Side-chain changes in an antibody Fv against an ASCH domain protein

The antibody Fv covered a surface made mostly of loops on an ASCH domain-containing protein from Alphaproteobacteria. Prolines and aromatic rings lay there alongside charged side chains, with a helix and a strand also contributing.

Target sequence: MTVPPAATPCRALSIKQPWAHHIVCGRKDVENRSWNTAYRGTLLVHAARSTAEDPDLIRRLDLPLGGIVGAVDVVECVTDHPSPWFFGPIGWVLANPRPLPFTLCRGRLGLFTPDLTARQWETIAVALTAGAGAS

Starting design: VH: EVKLEESGAELVRPGASVTLSCAASGYIFTFYAIHWVKQPPVGGLEWIGTLMIFNNKTAYNQNFKGRATLTADKSSSTAYMELRSLTSEDSAVYYCTRLYFTQLNYLRVWVLGYWGQGTSVTVSS VL: DIQMTQSPSSLSASLGGKVTITCQSSQDIKKYIGWYQHKPGKGPRLLIHYASILAPDIPSRFSGSGSGRDYSFSISNLEPEDTATYYCLQTRSKLFTFGAGTKLELK

All structures and outcomes here were predicted by a model, and experiments might show different effects on binding. The prefixes H: and L: mark the binder's heavy and light chains, each numbered sequentially, and residues without a prefix belong to the target. Each design was built from and compared with the current lead, initially the starting design.

(1) Together, H:L99V and L:S93K were predicted to be strongly deleterious. H:Leu99 had rested against Pro84, and L:Ser93 had hydrogen-bonded to Asp80. The altered Fv could not be placed reliably on the target, so there were no new contacts to interpret, and neither change could be singled out.

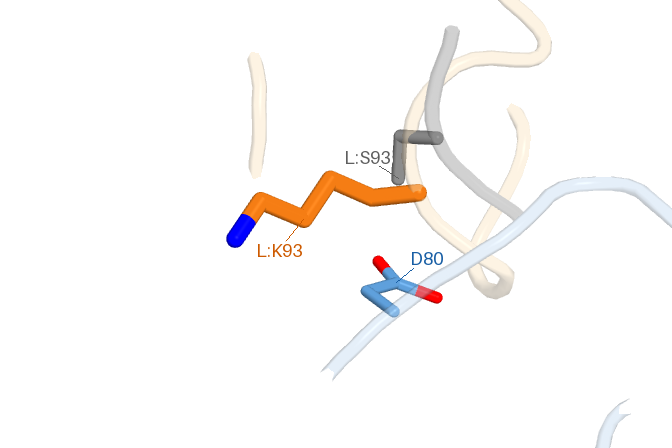
L:S93K beside target Asp80, with the old side chain in gray, the new one in orange and the target in blue. The close-ups each come from a single predicted structure, whose polar contacts are dashed; the description keeps to bonds found in a majority of the models.

(2) A design with H:M52N, H:N55L and H:L99N outperformed the start in silico and became the current lead. H:Asn52 replaced methionine's packing against Pro84 with a hydrogen bond to that residue's backbone. H:Leu55 reached Trp19, Trp85 and Phe87, where asparagine had met only Phe87, while H:Asn99 merely grazed Pro84. Hydrogen bonds from H:Arg108 to the Arg27 backbone and from L:Lys94 to the Phe86 backbone were lost. A nonpolar leucine among aromatic rings and the new backbone bond plausibly outweighed these losses, although their shares could not be separated.

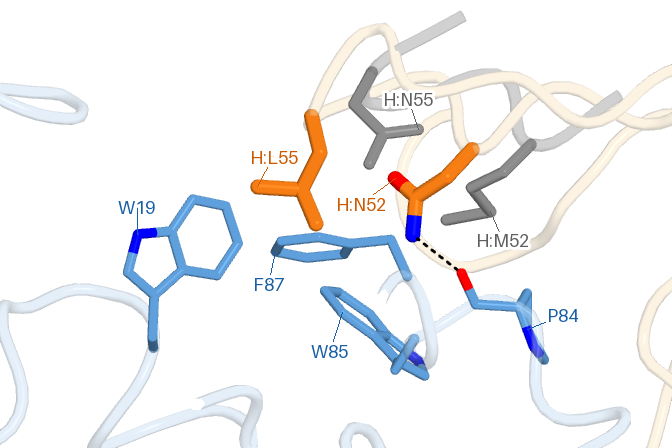
H:M52N and H:N55L with target Trp19, Pro84, Trp85 and Phe87.

(3) The single change H:F54Y was predicted to be beneficial and was carried forward. Phenylalanine had contacted Trp19 alone, whereas tyrosine also lay against His22 and Trp85 and hydrogen-bonded to His22. The added hydroxyl probably gave the histidine a polar partner without sacrificing ring packing.

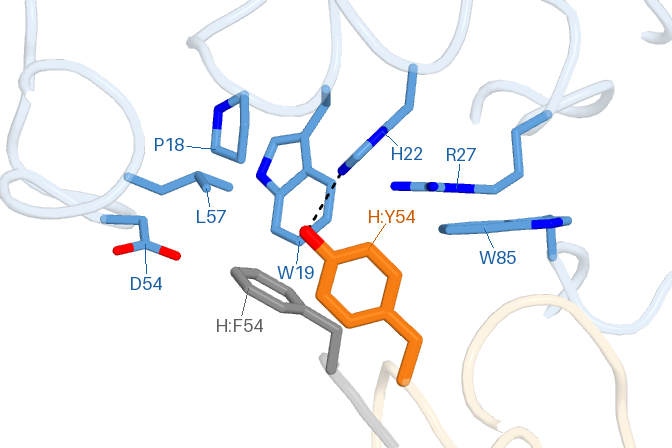
H:F54Y among target residues including Trp19, His22 and Trp85.

(4) Combining H:K57Y with H:W110N was predicted to be neutral, and the current lead stood. H:Tyr57 kept lysine's contact with Phe87 and added a hydrogen bond to its backbone. The smaller H:Asn110 touched only Pro84, giving up tryptophan's hydrogen bond to Asp29. The Fv shifted, bringing H:Gln103 to the Pro84 backbone and Trp85, and H:Leu104 to Arg27, while H:Phe31 left Arg27 and L:Phe96 left Pro82. Gains and losses appeared to cancel.

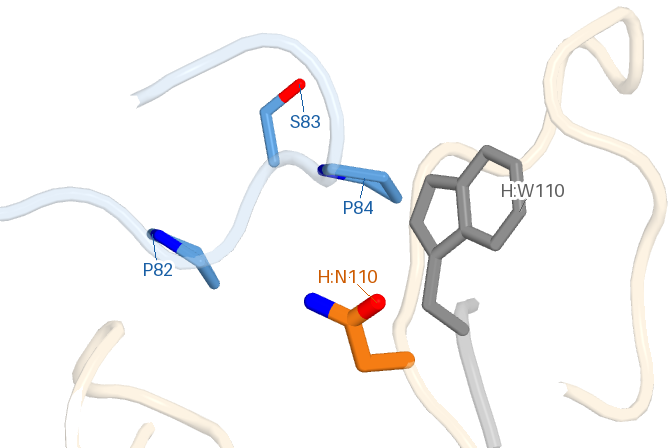
H:W110N near target Pro82, Ser83 and Pro84, with the old binder overlaid on the new pose.

(5) With H:Y54K, the design underperformed the current lead in silico by a wide margin. Lysine still lay against Trp19, His22 and Trp85 but lacked tyrosine's hydrogen bond to His22. That loss, perhaps compounded by a positive charge in the vicinity of Arg27, offered a likely explanation.

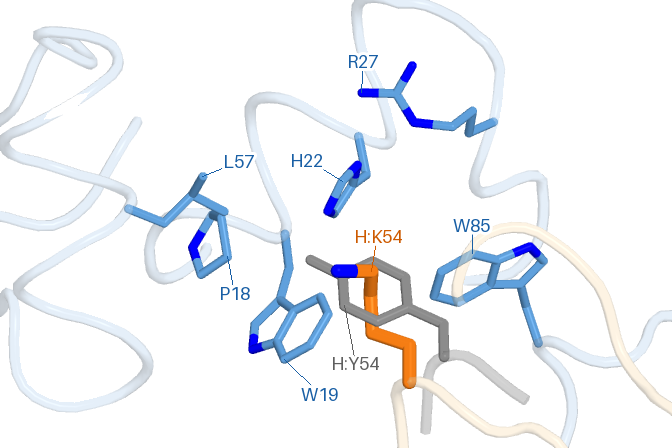
H:Y54K with target residues including Trp19, His22, Arg27 and Trp85.

(6) The changes H:K57F, L:T91F and L:S93K were jointly predicted to be highly deleterious. H:Phe57 retained contact with Phe87, and L:Phe91 skimmed Pro82 as threonine had. L:Lys93 touched Asp80 but lost serine's hydrogen bond and formed no salt bridge, despite the opposite charges. The Fv moved, gaining contacts that included a salt bridge from L:Arg92 to Glu76 but breaking the bond between H:Tyr54 and His22. The lost hydrogen bonds may have dominated, though no change was isolated.

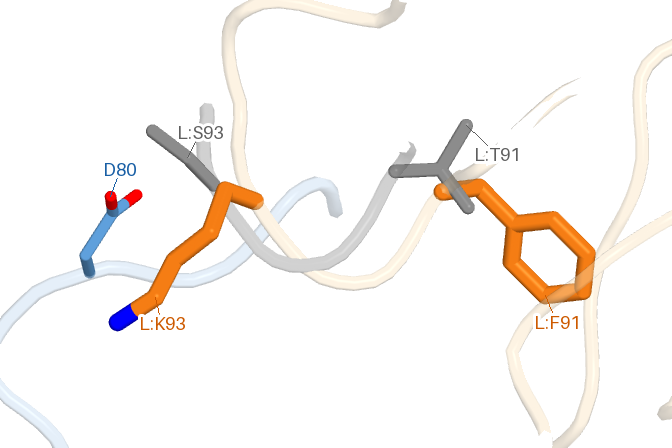
L:S93K and L:T91F shown with target Asp80.

(7) Pairing H:N52S with H:Y54E gave a design that outperformed the current lead in silico and replaced it. H:Ser52 preserved the bond to the Pro84 backbone and also packed against that proline. H:Glu54 kept tyrosine's contacts with Trp19 and Trp85 and its hydrogen bond to His22, although it approached the like charge of the target's Asp54. Elsewhere, H:Arg108 regained its bond to the Arg27 backbone, and L:Lys94 traded packing against Phe86 for bonds to the Ser83 and Phe86 backbones. The smaller side chains may have let the loops settle closer while still offering His22 an oxygen, but the credit belonged to the pair.

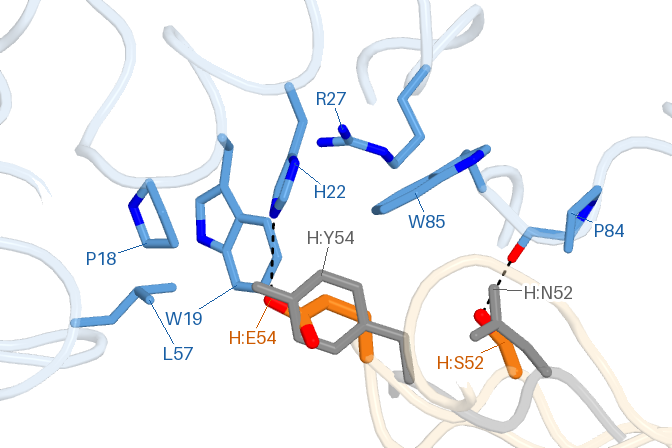
H:Y54E and H:N52S among target residues including Trp19, His22, Pro84 and Trp85.

(8) On its own, H:A33E was predicted to be strongly deleterious. Alanine had scarcely reached Pro84, whereas glutamate pressed against it. H:Ser52 lost both its packing and its hydrogen bond there, and H:Tyr106 left Asn96, although L:Tyr32 gained contact with Pro82. The longer, charged side chain probably crowded the serine away from the proline.

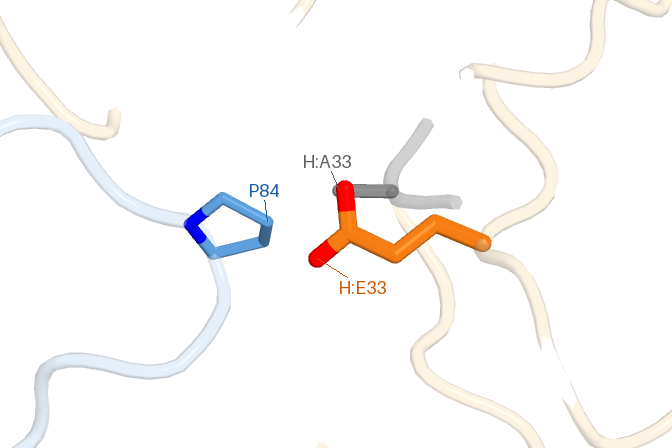
H:A33E next to target Pro84.

(9) The prediction for H:F31Y was neutral, so the change was not kept. Either ring lay against Arg27, and the hydroxyl made no hydrogen bond to the target, which suggested that it had little to add. L:Lys94 exchanged its bond to the Ser83 backbone for packing against Phe86.

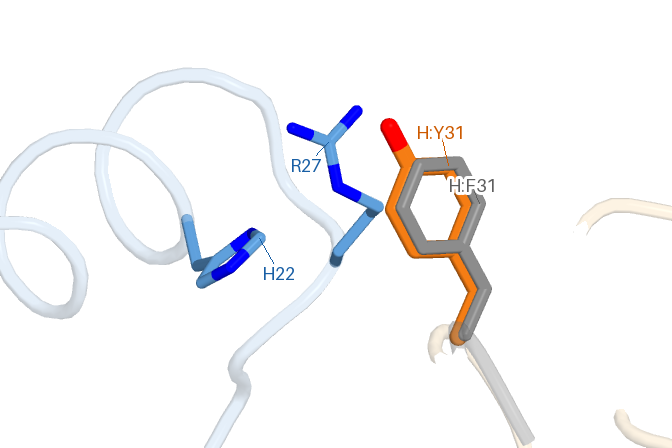
H:F31Y beside target His22 and Arg27.

(10) The H:L55R design underperformed in silico. Arginine contacted Trp19, Trp85 and Phe87 just as leucine had, but H:Glu54 lost contact with Trp85 and L:Lys94 lost its bond to the Ser83 backbone. This aromatic patch seemed to suit a compact nonpolar side chain better than a long, charged one.

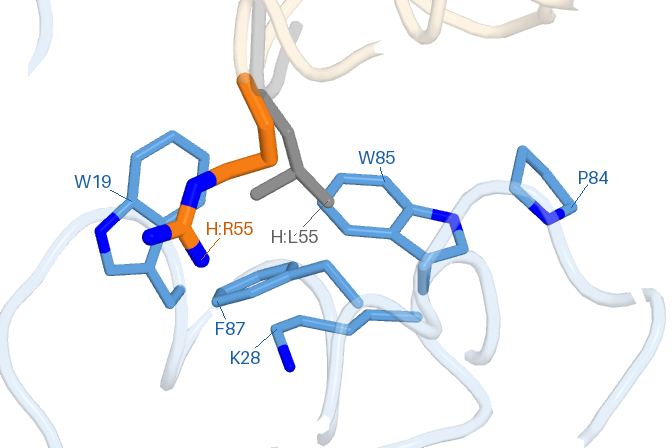
H:L55R with target residues including Trp19, Trp85 and Phe87.

(11) Introduced together, H:F31Y, H:W110Y and L:F96R were predicted to be neutral and were not adopted. H:Tyr31 again rested on Arg27. H:Tyr110 kept tryptophan's bond to Asp29 and its packing from Pro82 to Pro84, adding a bond to Ser83 but losing Trp85. L:Arg96 held phenylalanine's contact with Pro82 and bonded to its backbone, while H:Tyr106 left Asn96. The extra hydrogen bonds may only have repaid the lost packing and the cost of removing water from polar groups.

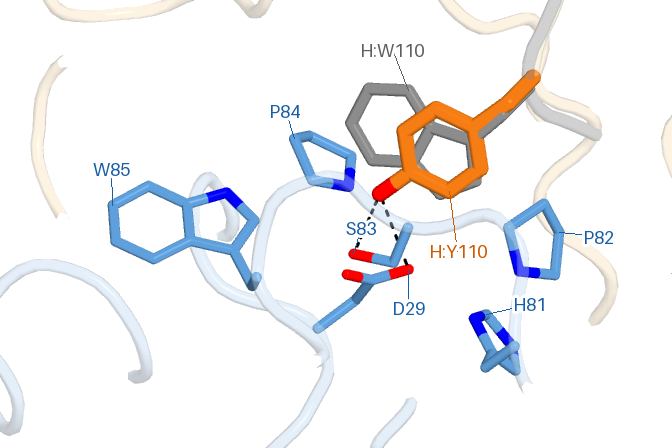
H:W110Y with target Asp29 and the loop from His81 to Trp85.

(12) After L:K94F, the design greatly underperformed the current lead in silico. Lysine had hydrogen-bonded to Asp80 through its own backbone and had also bonded to the backbones of Ser83 and Phe86. Phenylalanine, whose ring cannot donate such bonds, only brushed Asp80, His81 and Pro82. Losing this network probably cost far more than a new contact between H:Asn99 and Pro84 returned.

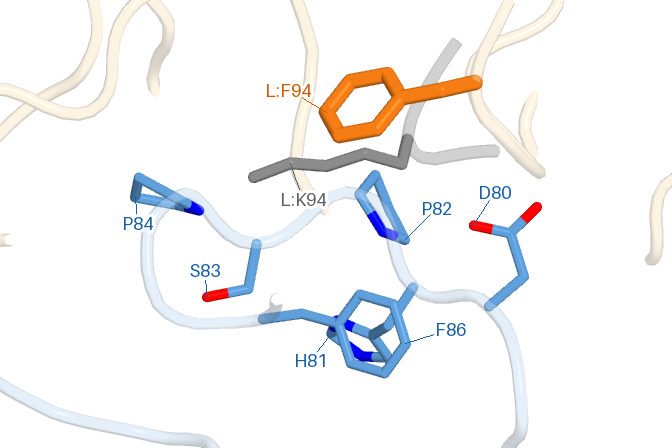
L:K94F alongside target Asp80 through Pro84, and Phe86.

(13) The combination of H:A33E, H:W110Y and L:F96R was predicted to be deleterious. H:Tyr110 and L:Arg96 repeated their contacts from design 11, while H:Glu33 pressed on Pro84 and H:Ser52 again lost its hold there. H:Glu54 also left Trp19, and L:Arg92 gained a salt bridge to Glu76. Comparison with designs 8 and 11 pointed to H:Glu33 as the likely cause, but the contacts did not settle why the penalty was milder than in design 8.

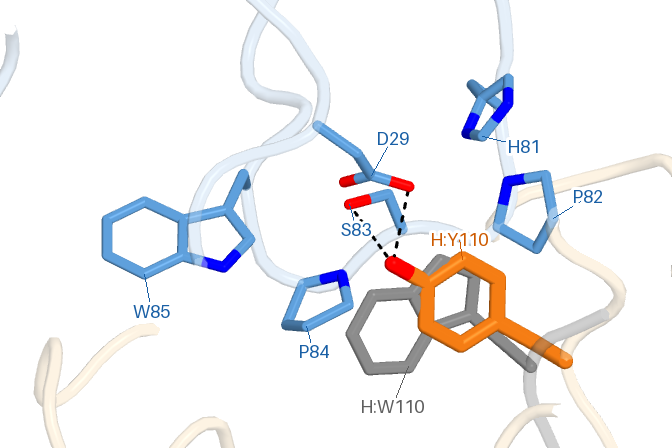
H:W110Y near target residues including Asp29, Pro82, Ser83 and Pro84.

(14) A design carrying H:K57M, H:R108V and H:W110H underperformed severely in silico. H:Met57 stayed against Phe87. H:Val108 still touched Asp29 but could not reproduce arginine's bonds to the Gly26 and Arg27 backbones. H:His110 kept the hydrogen bond to Asp29, yet its packing shrank to Pro82 and Ser83, while H:Ala33 came against Pro84. Because other changes at H:57 and H:110 had been tolerated in combination, losing the arginine was a plausible cause, though it was never tested alone.

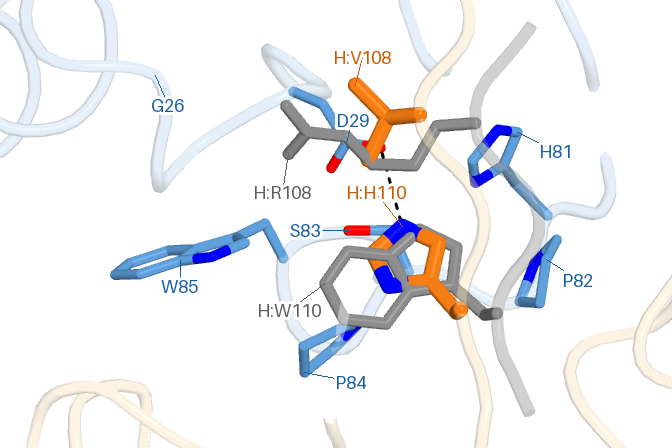
H:W110H and H:R108V with target Gly26, Asp29 and His81 through Trp85.

Design 7 was the best overall, far outperforming the start in silico with a confidently predicted interface. Its net changes were H:M52S, H:F54E, H:N55L and H:L99N.

Final design: VH: EVKLEESGAELVRPGASVTLSCAASGYIFTFYAIHWVKQPPVGGLEWIGTLSIELNKTAYNQNFKGRATLTADKSSSTAYMELRSLTSEDSAVYYCTRNYFTQLNYLRVWVLGYWGQGTSVTVSS VL: DIQMTQSPSSLSASLGGKVTITCQSSQDIKKYIGWYQHKPGKGPRLLIHYASILAPDIPSRFSGSGSGRDYSFSISNLEPEDTATYYCLQTRSKLFTFGAGTKLELK

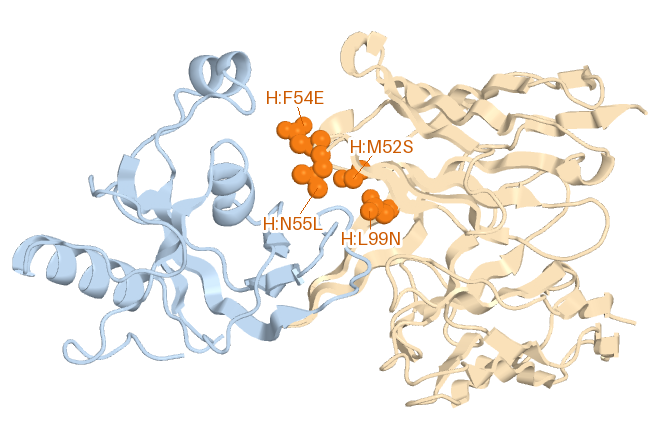
The whole final complex, with the target in pale blue, the binder in pale orange and side chains that differ from the start as orange spheres.

The predictions favored a binder that combined packing on the target's rings with hydrogen bonds to its loop backbones. This meant a small polar residue at H:52 against Pro84, with alanine at H:33 leaving it room, an oxygen-bearing partner for His22 at H:54, and a nonpolar leucine at H:55 among Trp19, Trp85 and Phe87. Long hydrogen-bond donors were favored at L:94, toward Ser83 and Phe86, and probably at H:108, toward Gly26 and Arg27. L:Ser93 on Asp80, H:Tyr106 on Asp73 and a large aromatic donor at H:110 on Asp29 extended the interface, while H:31 accepted phenylalanine or tyrosine. The predictions disfavored glutamate at H:33, lysine at H:54, arginine at H:55 and phenylalanine at L:94. Lysine at L:93 and valine at H:108 also looked unfavorable, although they appeared only alongside other changes.